Scientist: A loop phenylalanine of the bacterial protein-export protein SecB lies against the helix of an 81-residue minibinder.

The target, SecB: MSDDPKPPSNGGASPQLTLHRIYLKDASFETPAGPQGFTGDTAPEINMQLGTGVQTLDENTYEVILSVTVTATAETKTVFLVEIQQAGLFDIRGFAEAEMGTLLGSYCPNVLYAFAREAVADLVAKGGFPQLLLAPVNFDALYAQHLQQQTHGQGTPAPTAH

The starting binder: QRRRDRRRRAWEILQRAAAIAKAALDEALAQADDDDDDDDDDDGWFNFSINVHPRWDDDGSVTFIVIIKIDGKRFTFIIRQ

Folding the sequences together gives this model.
Amino acid sequence: MSDDPKPPSNGGASPQLTLHRIYLKDASFETPAGPQGFTGDTAPEINMQLGTGVQTLDENTYEVILSVTVTATAETKTVFLVEIQQAGLFDIRGFAEAEMGTLLGSYCPNVLYAFAREAVADLVAKGGFPQLLLAPVNFDALYAQHLQQQTHGQGTPAPTAH
Amino acid sequence: QRRRDRRRRAWEILQRAAAIAKAALDEALAQADDDDDDDDDDDGWFNFSINVHPRWDDDGSVTFIVIIKIDGKRFTFIIRQ
């Protein structure tokens, strides 16, 4: 329902973002030696990888995918590996073109992240390990950093170092 | 002296890895704010990874070596606990 007051702009359509479906596109968990195979002689190394992807399915329909991989390694052996792809179908319309990058690169992934955190925690716990709850992620800052890294040659100012 | 409990502490460190990774990520992002701010054609595609390498020190404390990569840009932090 779009009864809310809308900003005083090109009032033909209020901006709308709707999550139509949410689903785990891929989910796997492996613990090659089981939890009892971890000797504890070295503390486990933790690798966490997160990636986002967007596919335009229709003029206003996007599949946003948040991929999360967590690997725990000890003494060069995998203690556990969890991989998920948390996906959502978003209908996004009525936003300015300049706003779309932030919606798809920050807002939508942040919506999906809550579900991805739960999936990781659940799978790790089902593997017989202490539950691993991923910390919140500042997707706005990550997206802003992503934009900076993609281009910086346009009139790069001279350093003002002292 | 309490090093015989290393396995239990290793699991505690696993549970805290996200918090340590977040602290390091926040620091990496703060350092990156010195760079130029520009757009390009890629929308919404990015990757980052966080490697947390705990190491037991002789006195029973833990040092974390944290390697963060954001779209290939690498940051390394040493966090002592």
């Amino acid at each position: 329902m779009s009864d809310d007051p809308k900003p005083p702009s090109n009032g033909g359509a209020s901006p709308q973002l709707t999550l139509h479906r949410i689903y785990l596109k891929d989910a796997s968990f492996e613990t090659p030696a089981g939890p009892q195979g971890f000797t504890g002689d070295t503390a486990p190394e933790i690798n966490m990888q997160l990636g986002t992807g967007v596919q335009t399915l229709d003029e206003n329909t996007y599949e946003v995918i948040l991929s999360v991989t967590v690997t725990a390694t000890a003494e060069t052996k995998t203690v556990f590996l969890v991989e998920i792809q948390q996906a959502g179908l978003f209908d996004i319309r009525g936003f300015a073109e300049a706003e779309m990058g932030t919606l798809l690169g920050s807002y939508c992934p942040n919506v999906l992240y809550a579900f991805a955190r739960e999936a990781v925690a659940d799978l790790v716990a089902k593997g017989g390990f202490p539950q691993l709850l991923l910390a919140p992620v500042n997707f706005d800052a990550l997206y802003a950093q992503h934009l900076q890294q993609q281009t910086h040659g346009q009139g790069t100012p001279a350093p003002t170092a002292h | 002296q309490r090093r015989r409990d290393r396995r239990r502490r290793a699991w505690e460190i696993l549970q805290r890895a996200a918090a340590i990774a977040k602290a390091a990520l926040d620091e990496a992002l703060a350092q990156a704010d010195d760079d130029d701010d520009d757009d390009d054609d890629d929308d919404g595609w990015f990757n980052f990874s966080i490697n947390v390498h705990p190491r037991w020190d002789d006195d029973g404390s833990v040092t974390f070596i944290v390697i963060i990569k954001i779209d290939g840009k690498r940051f390394t932090f040493i966090i002592r606990q």

How do they meet?

Colleague: That phenylalanine is SecB's F38. The binder's helix runs past it, while its first strand pairs with a SecB strand. All structures and binding changes here are computed, not observed. Each trial is compared with the reference, the best design so far, and residues are the binder's unless I assign them to SecB.

Scientist: Is the first trial, A32->E with V52->M, a gain or a loss for binding?

Colleague: Seemingly neither, so the reference stays. On the strand, M52 keeps the backbone pairing with SecB's I46 and adds side-chain packing. On the helix, E32 loses alanine's contact with SecB's Q145. The effects may cancel.

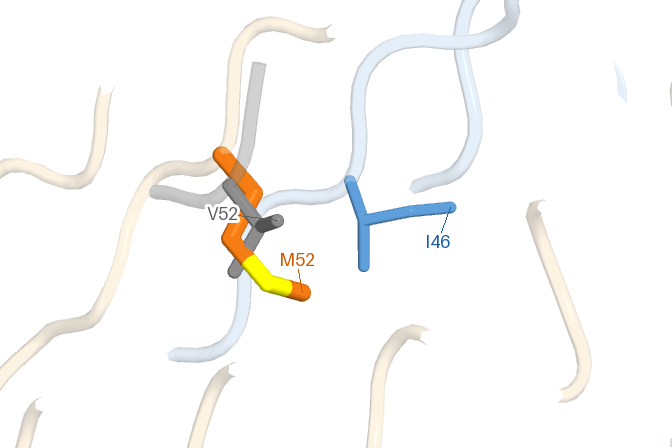
V52->M beside SecB's I46, with the old side chain gray, the new one orange and target residues blue. These views use one predicted model apiece and draw its polar contacts as dashes; the text goes by what most predictions agree on, which may be fewer bonds.

Scientist: What are D36->N and F46->M likely to do?

Colleague: Likely nothing, and neither is kept. Both sit in a loop. N36 reaches SecB's H152, while M46 still packs on SecB's L142, Y143 and H146 but leaves F139. The aromatic ring appears dispensable.

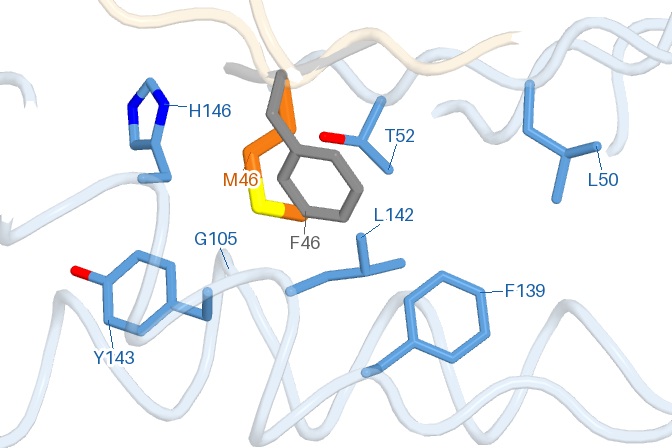
F46->M near SecB's F139, L142, Y143 and H146.

Scientist: Predict the consequence of L25->Y.

Colleague: Probably weaker engagement. The helix's L25 only grazes SecB's L142, and the tyrosine variant has no reliable placement. A larger ring with a hydroxyl may fit poorly there.

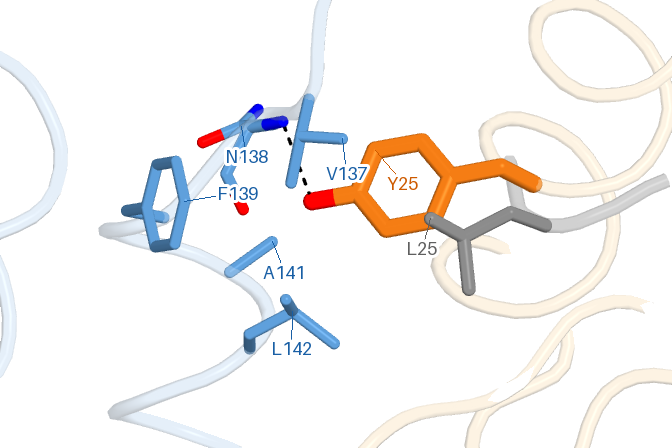
L25->Y near SecB's V137, A141 and L142.

Scientist: Do A19->E and V52->F weaken binding?

Colleague: Yes, greatly, in the prediction. A19, on the helix, has no lasting target contact, whereas V52 pairs with SecB's I46. A rigid ring might crowd a spot that tolerates flexible methionine, but the variant's position is uncertain and the glutamate could be responsible.

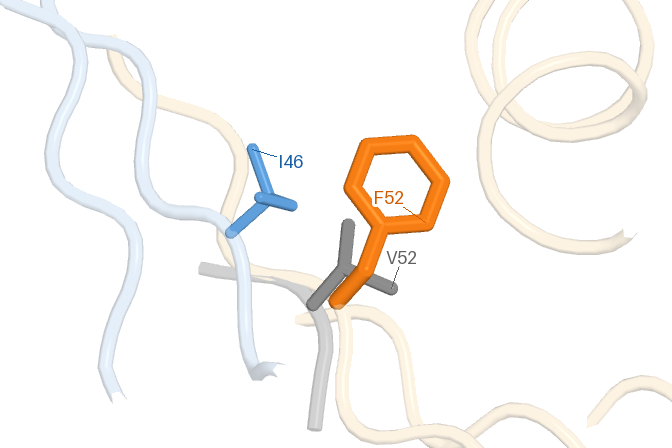
V52->F beside SecB's I46.

Scientist: Does K22->F disrupt association?

Colleague: No, predicted association is strongly promoted, and this becomes the reference. On the helix, lysine packs only on SecB's A135, while phenylalanine also reaches its M48, L134 and V137. Neighboring A21 now meets SecB's M48 too. The ring presumably buries a hydrophobic patch that a charged side chain suits poorly.

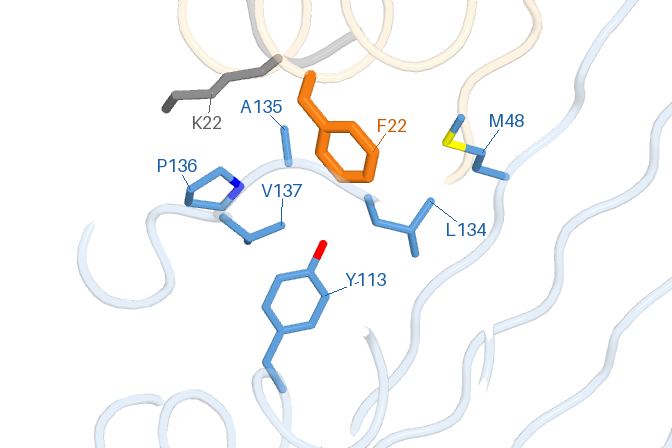
K22->F among SecB's M48, L134, A135 and V137.

Scientist: With R7->N and I50->D, binding matches the reference. True or false?

Colleague: False; it is predicted to be far worse, with no dependable binding geometry. In the reference, the helix's R7 hydrogen-bonds to the backbone of SecB's F38, and I50 pairs with SecB's M48. Asparagine may be too short, and aspartate is a poor strand former. Either could hurt.

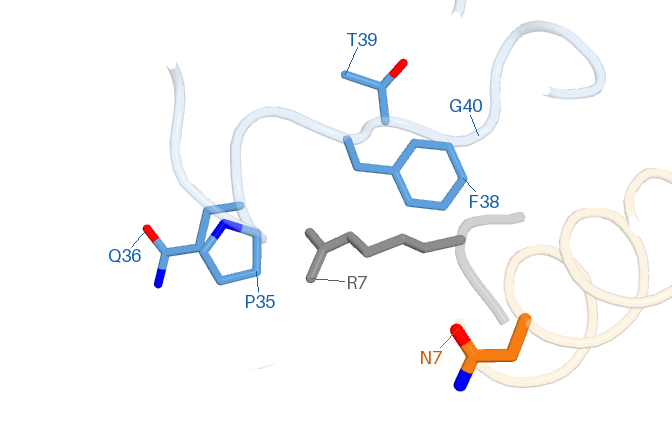
R7->N near SecB's F38 and T39, with the variant laid onto the earlier design's pose.

Scientist: F22->E with D34->S: gain or loss?

Colleague: Seemingly a large loss. E22 touches SecB's A135 and P136 but abandons its M48, L134 and V137. S34, at the helix end, gives up only faint contacts. I suspect the charge at the hydrophobic patch, though the substitutions come together.

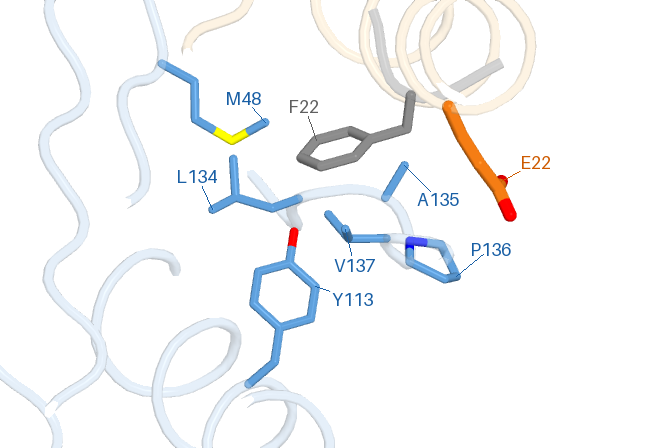
F22->E near SecB's M48, L134, A135, P136 and V137.

Scientist: What are A10->V and R55->K likely to do to binding?

Colleague: Likely diminish it. V10 adds SecB's P44 to its contact with F38, but R7 loses its hydrogen bond and packing there. Valine's branching may nudge the helix aside. Strand position 55 has no steady target contact either way.

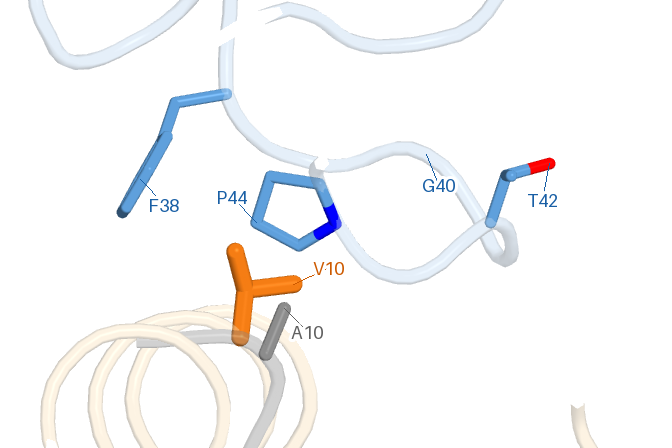
A10->V near SecB's F38 and P44.

Scientist: Predict the consequence of Q15->A with F48->W.

Colleague: Probably much weaker engagement. A15 cannot make glutamine's hydrogen bond to the backbone of SecB's Q131. On the strand, W48 adds contacts with SecB's V137 and F139, yet R7, L14 and A21 lose packing. The larger ring may displace the helix, though neither substitution is isolated.

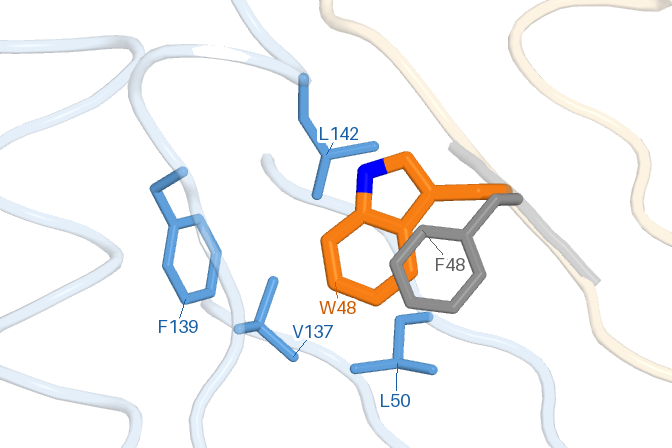
F48->W among SecB's L50, V137, F139 and L142.

Scientist: Does W45->Y weaken binding?

Colleague: No, predicted binding looks unaffected, and the reference stays. Tyrosine keeps this loop against SecB's V54, L104 and G105, but loses other packing and the backbone pairing with SecB's T52. Those contacts apparently matter little.

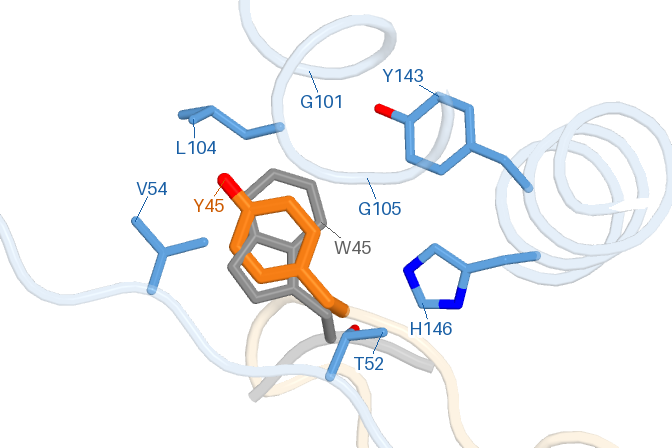
W45->Y near SecB's T52, V54, L104 and G105.

Scientist: Do W11->R and A17->N disrupt association?

Colleague: Yes, severely by prediction, and no trustworthy complex emerges. W11 nestles among SecB's F38, F80, F129 and P130, nonpolar surroundings ill suited to arginine. A17 only brushes SecB's I46, but asparagine could also unsettle the helix.

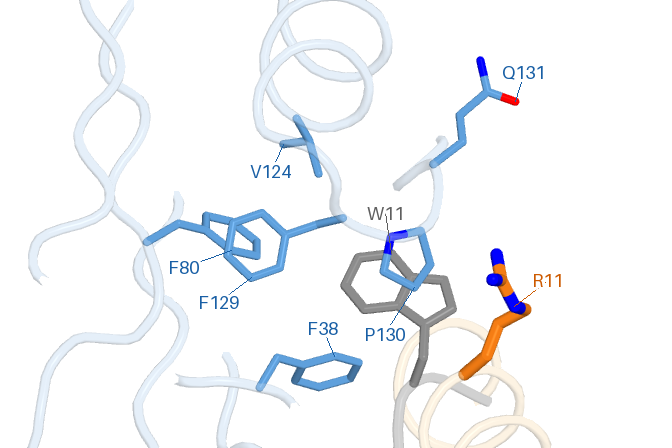
W11->R among SecB's F38, F80, F129 and P130.

Scientist: With D33->L and D71->G, binding matches the reference. True or false?

Colleague: False; it is predicted to be better, and both carry forward. D33 has no steady partner, whereas L33 packs helix against helix on SecB's A141, A144 and Q145. G71, in a loop, gives up a hydrogen bond to SecB's H146. The added nonpolar packing plausibly outweighs that, though glycine may contribute.

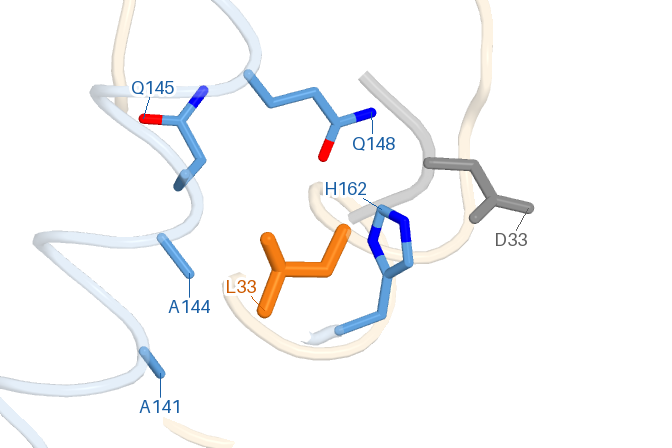
D33->L beside SecB's A141, A144 and Q145.

Scientist: F22->Q with L29->R: gain or loss?

Colleague: Seemingly a large loss, with the binder's placement unresolved. F22 covers the patch around SecB's M48, and L29 rests on its A141 and L142. Both helix positions turn polar, which probably sacrifices hydrophobic burial.

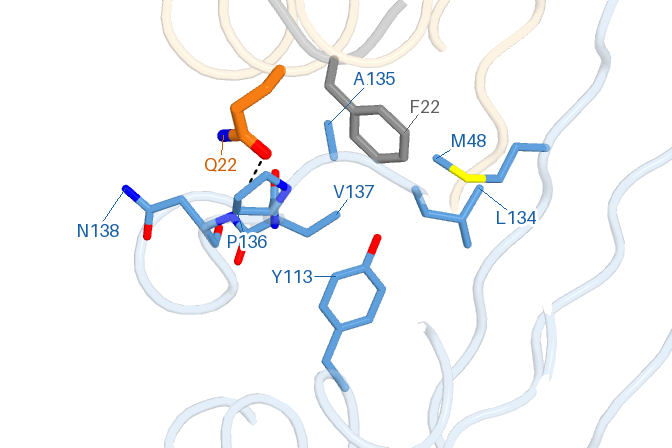
F22->Q near SecB's M48, L134, A135 and V137.

Scientist: What are D37->S and F46->P likely to do to binding?

Colleague: Likely enhance it, making this the reference. S37 just reaches SecB's H152, where aspartate has no stable contact. P46 surrenders the ring's packing on SecB's L142, Y143 and H146, and merely skims its L50 and G51. The contacts don't explain the gain; proline might stiffen the loop.

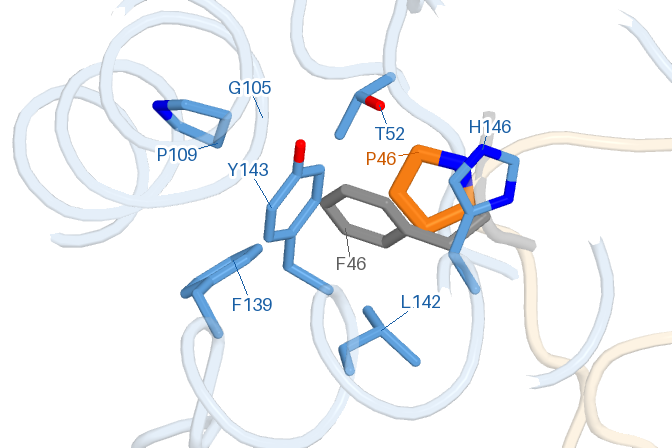
F46->P near SecB's T52, L142, Y143 and H146.

Scientist: Predict the consequence of D38->E with W56->E.

Colleague: Probably stronger engagement, and both are kept. The loop's contact with SecB's H152 fades at E38, and the strand's slight touch on SecB's A43 disappears at E56. I50 gains a backbone hydrogen bond to SecB's N47, but the cause of the improvement is unclear.

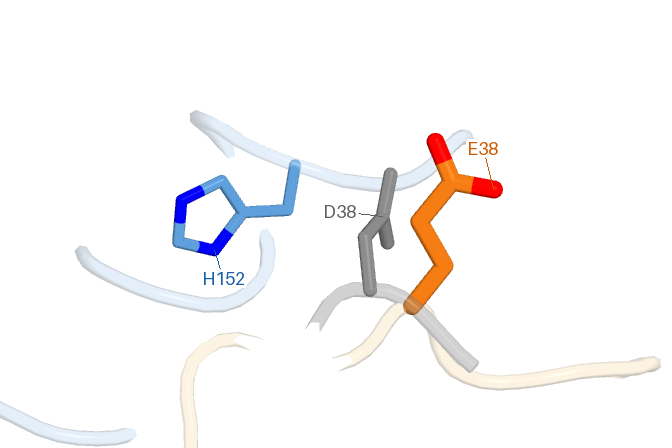
D38->E beside SecB's H152.

Scientist: Does D39->G weaken binding?

Colleague: No, predicted binding looks unaffected, so the reference stands. This loop aspartate hardly meets SecB's Q145 and Q149, so glycine has little to lose. D36 picks up a backbone hydrogen bond to SecB's H152, without evident benefit.

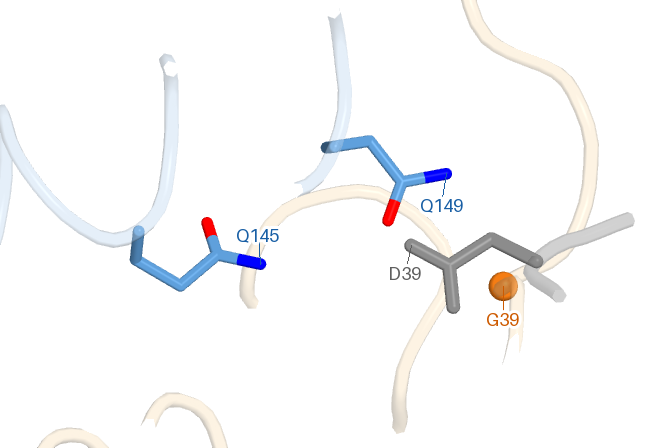
D39->G near SecB's Q145 and Q149.

Scientist: Do W45->Y and H53->K disrupt association?

Colleague: No, modelled association is unaffected, and neither is kept. Position 45 moves from SecB's G51 to its T52, G53 and V54. K53 still packs on SecB's E45 but loses histidine's hydrogen bond. Backbone bonds appear at G44 and P46 and vanish at N47 and I50, perhaps an even trade.

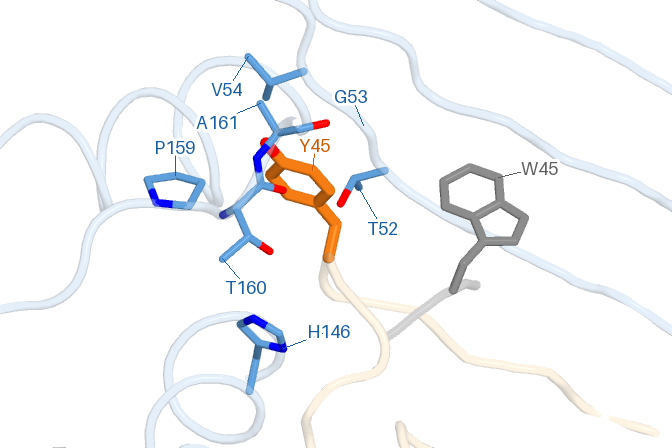
W45->Y near SecB's T52, G53 and V54, with the old binder laid onto the new pose.

Scientist: Which design is best overall?

Colleague: The one carrying K22->F, D33->L, D37->S, D38->E, F46->P, W56->E and D71->G. It has a confidently modelled interface and is predicted to bind far better than the start.

Its sequence: QRRRDRRRRAWEILQRAAAIAFAALDEALAQALDDDSEDDDDDGWPNFSINVHPREDDDGSVTFIVIIKIGGKRFTFIIRQ

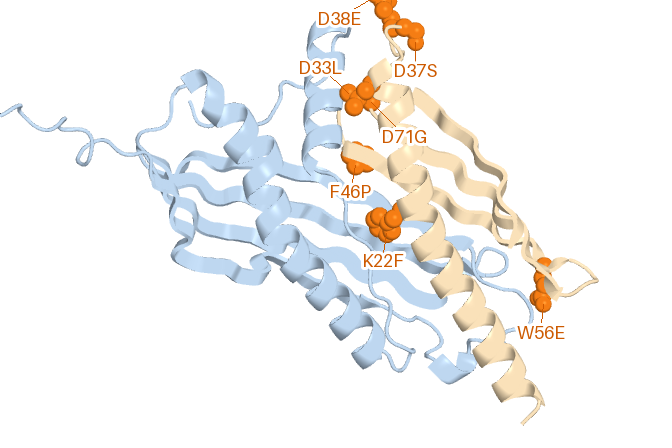
The final complex, with SecB pale blue, the binder pale orange and side chains that differ from the start as orange spheres.

Scientist: So what does SecB want from a binder?

Colleague: The predictions favor a hydrophobic helix face beside a strand that pairs with SecB's I46, M48 and L50. The clearest preference is phenylalanine at 22, covering SecB's M48, L134, A135 and V137. Evidence from paired substitutions also supports tryptophan at 11 in the aromatic cluster, and leucines at 29 and 33 against SecB's helix around A141. R7 and Q15 are worth keeping for their reach to SecB's loops. The binder's own loop is more forgiving, accepting tyrosine at 45, glycine at 39 and proline at 46.

The predictions disfavor tyrosine at 25 and, with less certainty about individual causes, polar or charged side chains at 11, 22, 29 and 50. Extra bulk is suspect too: alanine at 10, phenylalanine at 48 and valine at 52 are the safer choices.